Our target is a DUF6933 domain-containing protein from unclassified Candidatus Dependentiae: MALIQCTQKLLAKLDSFDVGLMEETTSILGDWHANLLCIERRNCILFTNDLTLYSIFLPKIVKAHFQKLAEVFTQALALNLEAEALGQHIEPIFAEYKNKLIFTKSNNRSVLGSMNDIAYIVKLRVFDHGGLDHCDCLKLNKTINCTPFKAIKYYYPIECLTKLLMIQGEKRYD

We start from this nanobody: QVQLQESGGGLVQAGGSLRLSCAASGNTSSINTMGWYRQAPGKEREFVAAILKSGITFYADSVKGRFTISRDNAKNTVYLQMNSLKPEDTAVYYCASNVRLYWGQGTQVTVSS

Here is the predicted structure of the unmutated complex.
């Protein structure tokens, strides 16, 4: 099971959420945070992995996407892994998330602070590329995931994610 | 269940173009992602491109700028426009839905020098 801890603005776009305590000791990637961004009057979502700060930016999210947000997130994560040449890790993640991806209220200020820094980078890159309609989403995601952050000791989120996936892959072969 | 049927493969000279199509049938309302993978002889299947129902596109670095994925949601069909083809693009191209969940039978693309 994994939690997606949402900001209050994002929760308002979802019709239901679970407030539950679950100690997940075998979660492949641990938990995530999600923040709703308004860019050019359009809803966008930033998902950030708590352990690694690996992030997925999704532009121009509409009602149909909010109604299937778990599927949208899971497939977007998988496609980012494909683009990082980490596709061998997709199937175990799908198995974990397919049944137990829970959206709940955020209470971790540290991750939200890092997400604000990432959101600022996203807004600058969207502006530099001429707006949301001209933004290369995959290139943007690669850029933010190859940016050093203090909260992960100036490593890159992609480096931290890769190490986490390698460790978890070795455990699954036990 | 989802069924995927590819078409448009063939033989083309280097520098040429091909357009692949993949039509989905069955439980098509469950499809969010459609995309393409490829497998050259003796190599593992590798990601090429994908497109979400929303129109967001993903490309492997090796094809970016040369290949364009597009989608017709009304027809449940995805297209791969392949330009500036190289001999390294020679492979069986597989349509996939929902990332790696459902697969087509594959279509051969051969790029000659």
């Amino acid at each position: 099971m994994a939690l997606i801890q949402c900001t209050q603005k994002l929760l308002a776009k979802l019709d239901s959420f679970d407030v539950g305590l679950m100690e997940e000791t075998t979660s492949i990637l641990g938990d995530w945070h999600a923040n709703l961004l308004c860019i050019e009057r359009r809803n966008c979502i930033l998902f950030t992995n708590d352990l690694t700060l690996y992030s997925i930016f999704l532009p121009k999210i509409v009602k149909a996407h909010f109604q299937k947000l778990a599927e949208v997130f899971t497939q977007a994560l998988a496609l980012n892994l494909e683009a990082e040449a980490l596709g061998q890790h997709i199937e175990p993640i799908f198995a974990e998330y397919k049944n137990k991806l829970i959206f709940t209220k955020s209470n971790n200020r540290s991750v939200l602070g890092s997400m604000n820094d990432i959101a600022y980078i996203v807004k600058l890159r969207v502006f530099d590329h001429g707006g949301l309609d001209h933004c290369d989403c995959l290139k943007l995601n690669k850029t933010i995931n190859c940016t050093p952050f203090k909260a992960i000791k100036y490593y890159y989120p992609i480096e931290c994610l890769t190490k986490l996936l390698m460790i978890q892959g070795e455990k699954r072969y036990d | 269940q989802v069924q995927l049927q590819e078409s448009g493969g063939g033989l083309v000279q280097a520098g040429g173009s091909l357009r692949l199509s993949c039509a989905a049938s069955g439980n098509t309302s469950s499809i969010n992602t459609m995309g393409w993978y490829r497998q050259a002889p003796g190599k593992e299947r590798e990601f090429v491109a994908a497109i979400l129902k929303s129109g967001i596109t993903f490309y492997a670095d090796s094809v970016k700028g040369r290949f364009t994925i597009s989608r017709d949601n009304a027809k449940n069909t995805v297209y791969l426009q392949m330009n500036s083809l190289k001999p390294e693009d020679t492979a069986v191209y597989y349509c996939a839905s929902n990332v790696r969940l459902y697969w087509g039978q594959g279509t051969q693309v051969t790029v000659s020098s």

The site is mostly helical. Target Q75 and L79 lie at its center, with acidic E82 and E91 on one flank and the stretch from P59 to K68 on another. All three binder CDRs and several framework residues make contact. Numbering is sequential along each chain, with no antibody scheme. Every structure here is predicted, and every outcome rests on a computed interface score, not a measurement.

## Mutant 1

We begin with F58Y/N98Y. Framework F58 rests against target L79 and L138, and N98 in CDR3 against target Q75.

Computed binding goes down sharply, and the binder cannot be placed reliably. Either an added hydroxyl among leucines or extra bulk beside Q75 could be responsible.

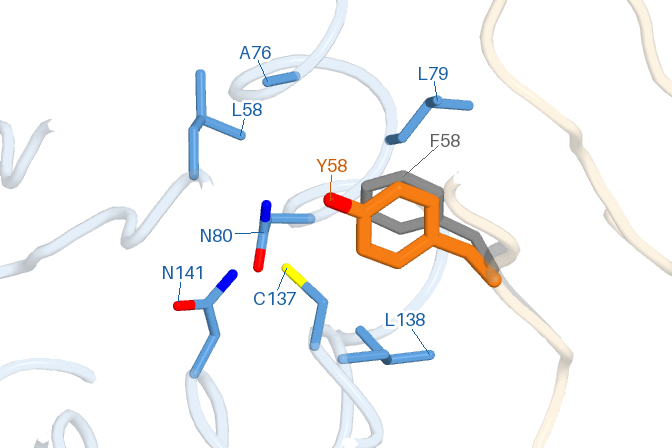
F58Y overlaid on the earlier pose near target L79 and L138, with the old side chain gray, the new one orange and target residues blue. Each close-up shows one of several predicted models, with close polar atoms joined by dashes; the discussion ignores those that don't recur across predictions.

## Mutant 2

Next is A50Y/I56P/V99Q. In CDR2, A50 touches target L79, and I56 touches P59 and C137. In CDR3, V99 sits among target Q75, A78, L79 and F94.

This is a far poorer predicted binder, with no dependable pose. Crowding, a constrained backbone and a polar group in greasy surroundings are all plausible causes.

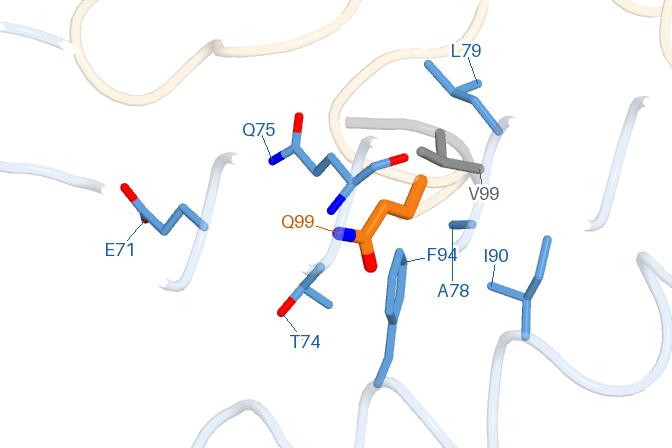
V99Q overlaid on the earlier pose, among target A78, L79 and F94.

## Mutant 3

T33I/F58Y/N98D revisits F58 and N98 and adds CDR1's T33, which hydrogen-bonds to target Q75 and touches L79.

It comes out far behind in the prediction, its placement uncertain. Losing the threonine hydroxyl may matter, but we cannot separate the edits.

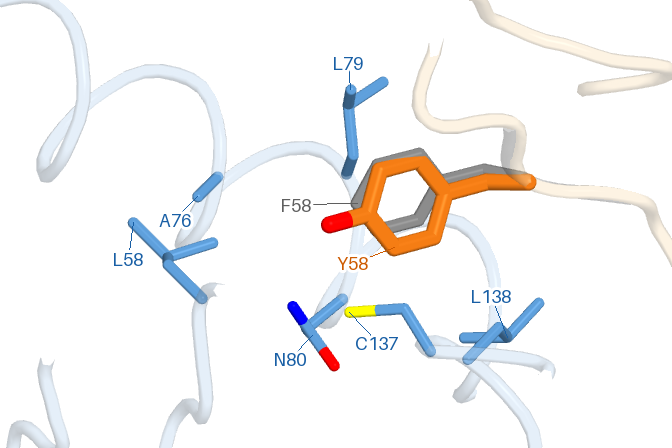
F58Y superimposed on the earlier pose, near target L79, N80 and L138.

## Mutant 4

Now take T28I/N32F/K53W. In CDR1, T28 has no consistent contact and N32 touches target Q75. In CDR2, K53 lies near the like-charged target K68.

Computed binding goes up, making this the current lead. F32 reaches target H65, K68, V72 and Q75, while W53 meets I61, H65 and V72 and hydrogen-bonds to the K60 backbone. I28 still has no steady partner. Broader packing and less repulsion probably outweigh the loss of framework salt bridges to target D136 and K142.

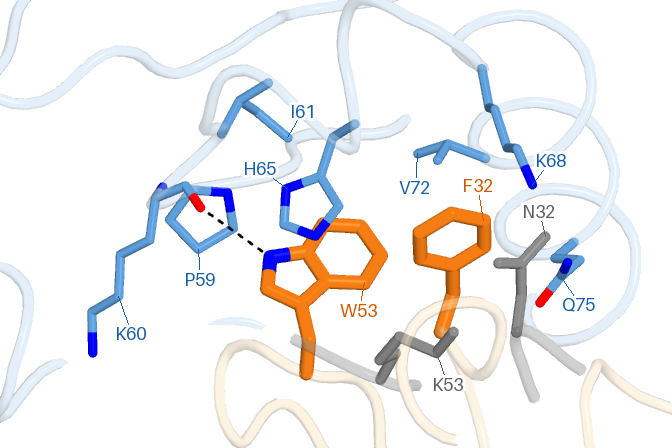
N32F/K53W beside target K60, H65, K68 and V72.

## Mutant 5

F32L/W53I replaces both new rings, which lie against target H65 and V72, with smaller aliphatic groups.

The mutant is superior by the score and becomes the current lead. L32 touches target E71 and Q75, and I53 only grazes H65 and V72. The backbones of binder S29 and T33 gain hydrogen bonds to target K68 and Q75, respectively, so smaller side chains may let CDR1 settle in.

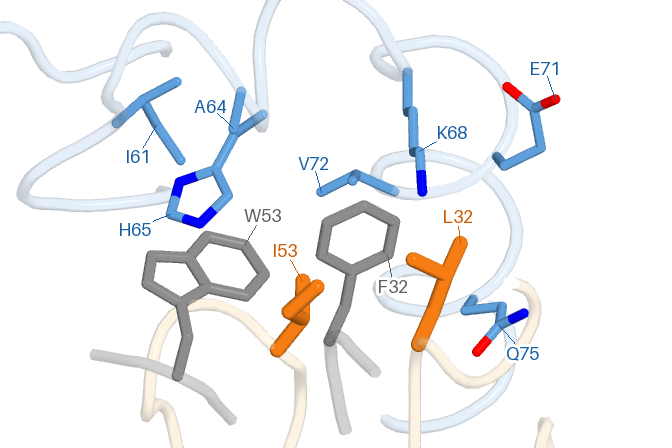
F32L/W53I near target H65, E71, V72 and Q75.

## Mutant 6

What about V99F alone? The valine nestles against target Q75, A78, L79 and F94.

Computed binding drops steeply, and no trustworthy pose emerges. Phenylalanine is still hydrophobic, so the likely problem is room.

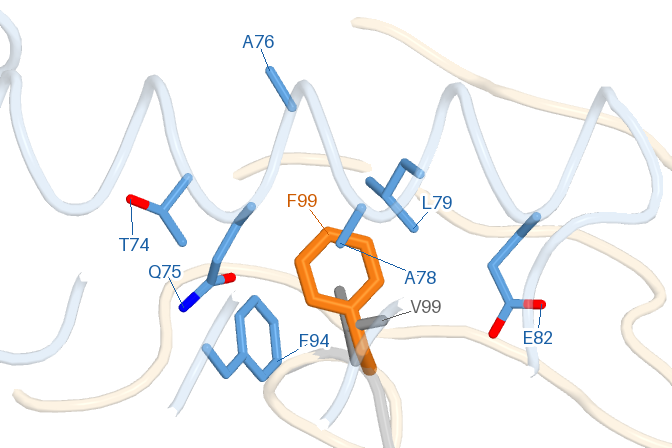
V99F overlaid on the earlier pose, facing target A78, L79 and F94.

## Mutant 7

Next door, N98H replaces an amide that now both touches and hydrogen-bonds to target Q75.

This falls far behind in the prediction, leaving the binding mode unclear. A ring probably cannot reproduce the small amide's geometry.

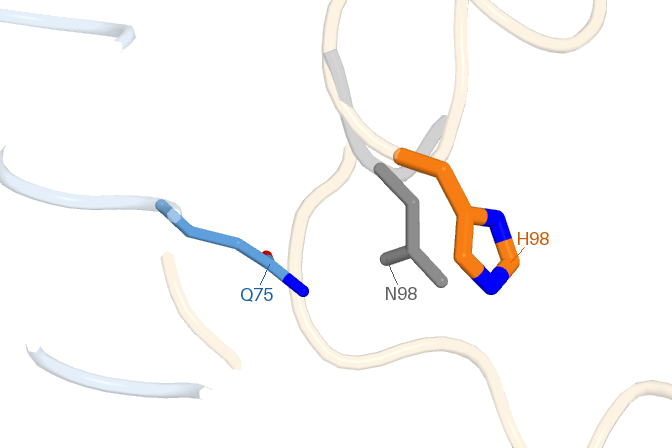
N98H beside target Q75.

## Mutant 8

Consider I53L/S54Y in CDR2. I53 brushes target H65 and V72, and S54 brushes I61 and H65.

Computed binding is essentially unchanged, so we keep the current lead. The L53 backbone hydrogen-bonds to target H65, and Y54 lies against V62, A64 and H65. Lost packing against target L58 and between binder T33 and target L79 may cancel those gains.

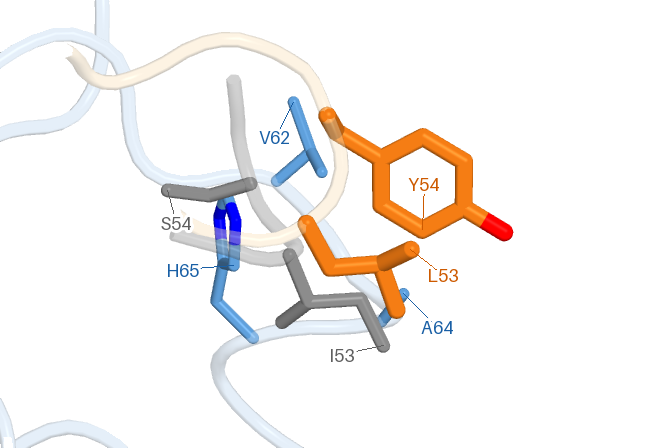
I53L/S54Y near target V62, A64 and H65, with the old binder overlaid on the new pose.

## Mutant 9

S29Y/L32F returns us to CDR1. The S29 backbone hydrogen-bonds to target K68, and L32 touches E71 and Q75.

The pair is far inferior by the score. F32 contacts target K68, E71 and Q75, but Y29 has no stable contact. Since an earlier lead carried F32, I suspect the lost bond at 29, though neither edit is isolated.

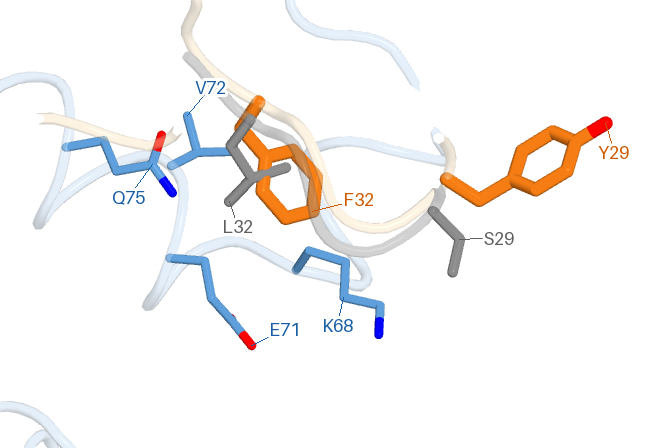
S29Y/L32F with target K68, E71, V72 and Q75.

## Mutant 10

A50L/F58D changes two neighbors of target L79; F58 also touches N80.

We get a much poorer predicted binder with no reliable placement. Leucine may crowd the contact, while aspartate puts a charge against a nonpolar surface.

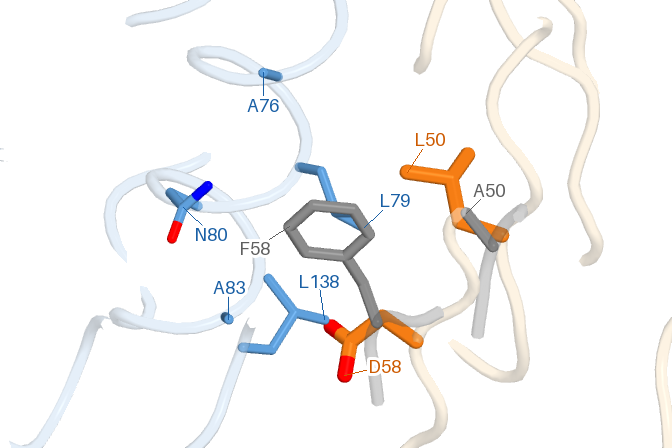
A50L/F58D around target L79, N80 and L138.

## Mutant 11

L52Y alters a CDR2 leucine lying against target A76 and L79.

It comes out ahead in the prediction and is now the current lead. Y52 keeps those contacts, adds target Q75 and hydrogen-bonds to the V72 backbone. Binder S54 gains a bond to the target's K60 backbone, although T33 loses its backbone bond. Tyrosine seems to suit this helix by pairing a broad ring with a polar tip.

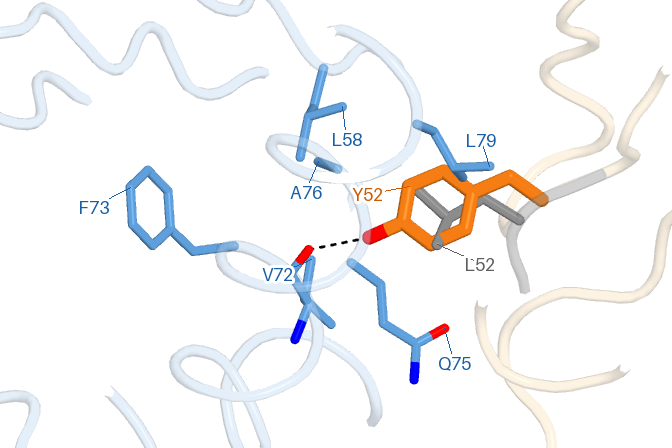
L52Y against target V72, Q75, A76 and L79.

## Mutant 12

Now we try T33D/R100S. T33 hydrogen-bonds to target Q75 and touches L79. CDR3's R100 forms salt bridges with target E82 and E91 and rests on G87 and I90.

Computed binding goes far down, without a credible pose. Removing a positive charge and adding a negative one plausibly suits this acidic site badly.

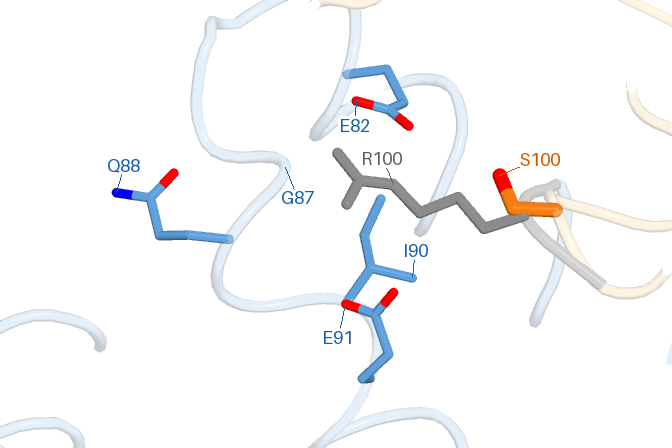
R100S overlaid on the earlier pose, near target E82, I90 and E91.

## Mutant 13

In F58H/V99I, both old residues touch target L79. F58 also meets N80 and L138, and V99 meets Q75, A78 and F94.

The mutant trails far behind in the prediction, and its position is unresolved. Histidine may be too polar, or even isoleucine too large.

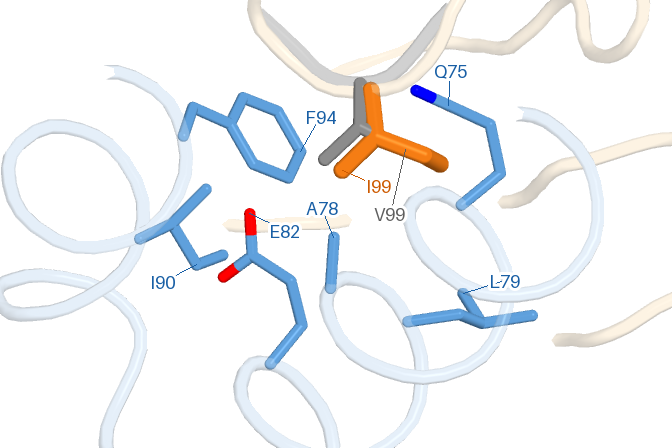
V99I among target A78, L79 and F94.

## Mutant 14

T33R changes only the threonine beside target Q75 and L79.

By the score it is greatly inferior, and no convincing complex forms. A long, charged side chain probably cannot fit this central spot.

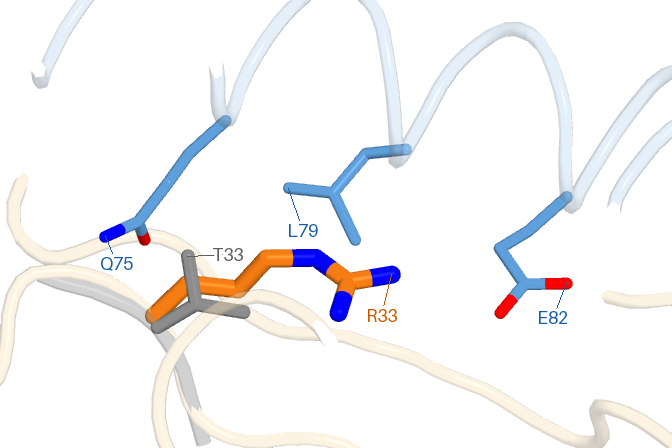
T33R overlaid on the earlier pose, near target Q75, L79 and E82.

## Mutant 15

L32I moves a branch in a side chain now touching target K68, E71, V72 and Q75.

This is a poorer predicted binder. I32 keeps the same neighbors, but amid small gains elsewhere, binder S54 and N98 lose hydrogen bonds and V99 leaves target F94. Branching nearer the backbone may shift how the binder sits.

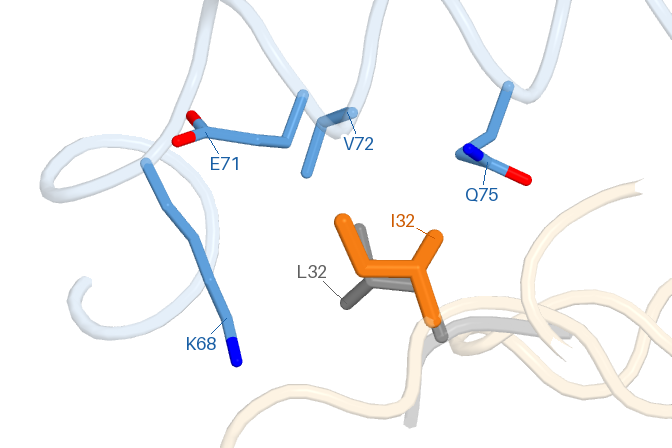
L32I against target K68, E71, V72 and Q75.

## Mutant 16

T57D/F58L/Y59G changes three consecutive residues. F58 contacts target L79, N80 and L138; both its neighbors graze L138, and Y59 also grazes A83.

Computed binding goes down heavily. Binder L58 still meets target L58, L79, C137 and L138, with D57 and G59 marginal. However, binder I53 loses target H65, and S54 its bond to K60. CDR2 may be unsettled, but the contacts hardly explain so large a drop.

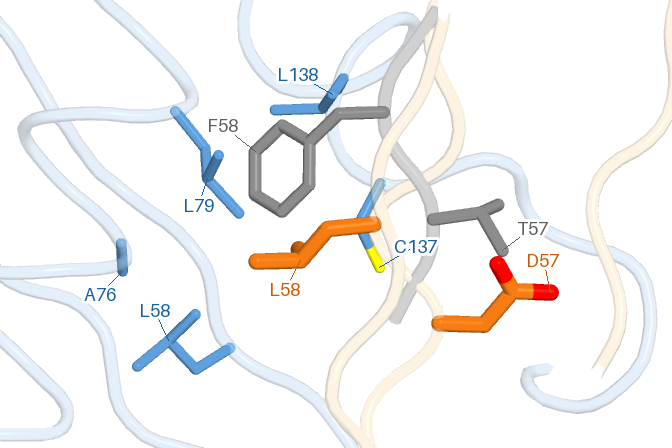
T57D/F58L near target L79, C137 and L138, with the old binder overlaid on the new pose.

## What the target wants

The best design is mutant 11, a far better predicted binder than the start, carrying T28I/N32L/L52Y/K53I: QVQLQESGGGLVQAGGSLRLSCAASGNISSILTMGWYRQAPGKEREFVAAIYISGITFYADSVKGRFTISRDNAKNTVYLQMNSLKPEDTAVYYCASNVRLYWGQGTQVTVSS

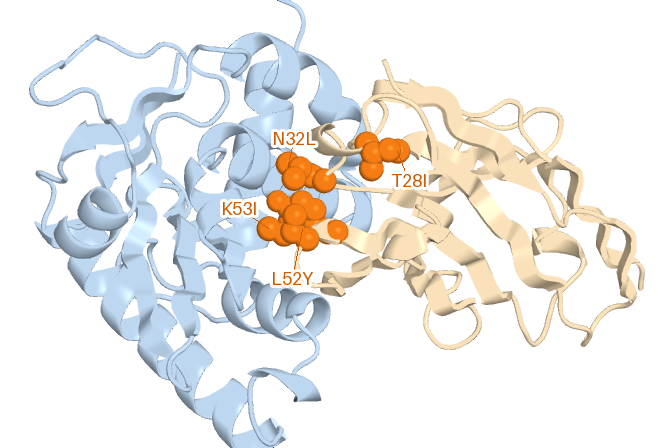
The whole final complex, with the target pale blue, the binder pale orange and the changed side chains as orange spheres.

The predictions favor keeping the core around target Q75 and L79: small hydrogen-bonding T33 and N98, compact V99 and, on less direct evidence, aromatic F58. At the acidic flank, binder Y37 hydrogen-bonds to target E82, and R100 supplies a positive charge.

The predicted gains lie around target V72. Tyrosine at binder position 52 is the one improvement isolated by a single edit. Leucine at 32 and a medium aliphatic residue at 53 are favored together, while I28 has no evident role.

The predictions argue against enlarging 98 or 99, putting a charge at 33 or using isoleucine at 32. Every mutant that changes F58 or R100 also falls far behind, though always alongside other edits.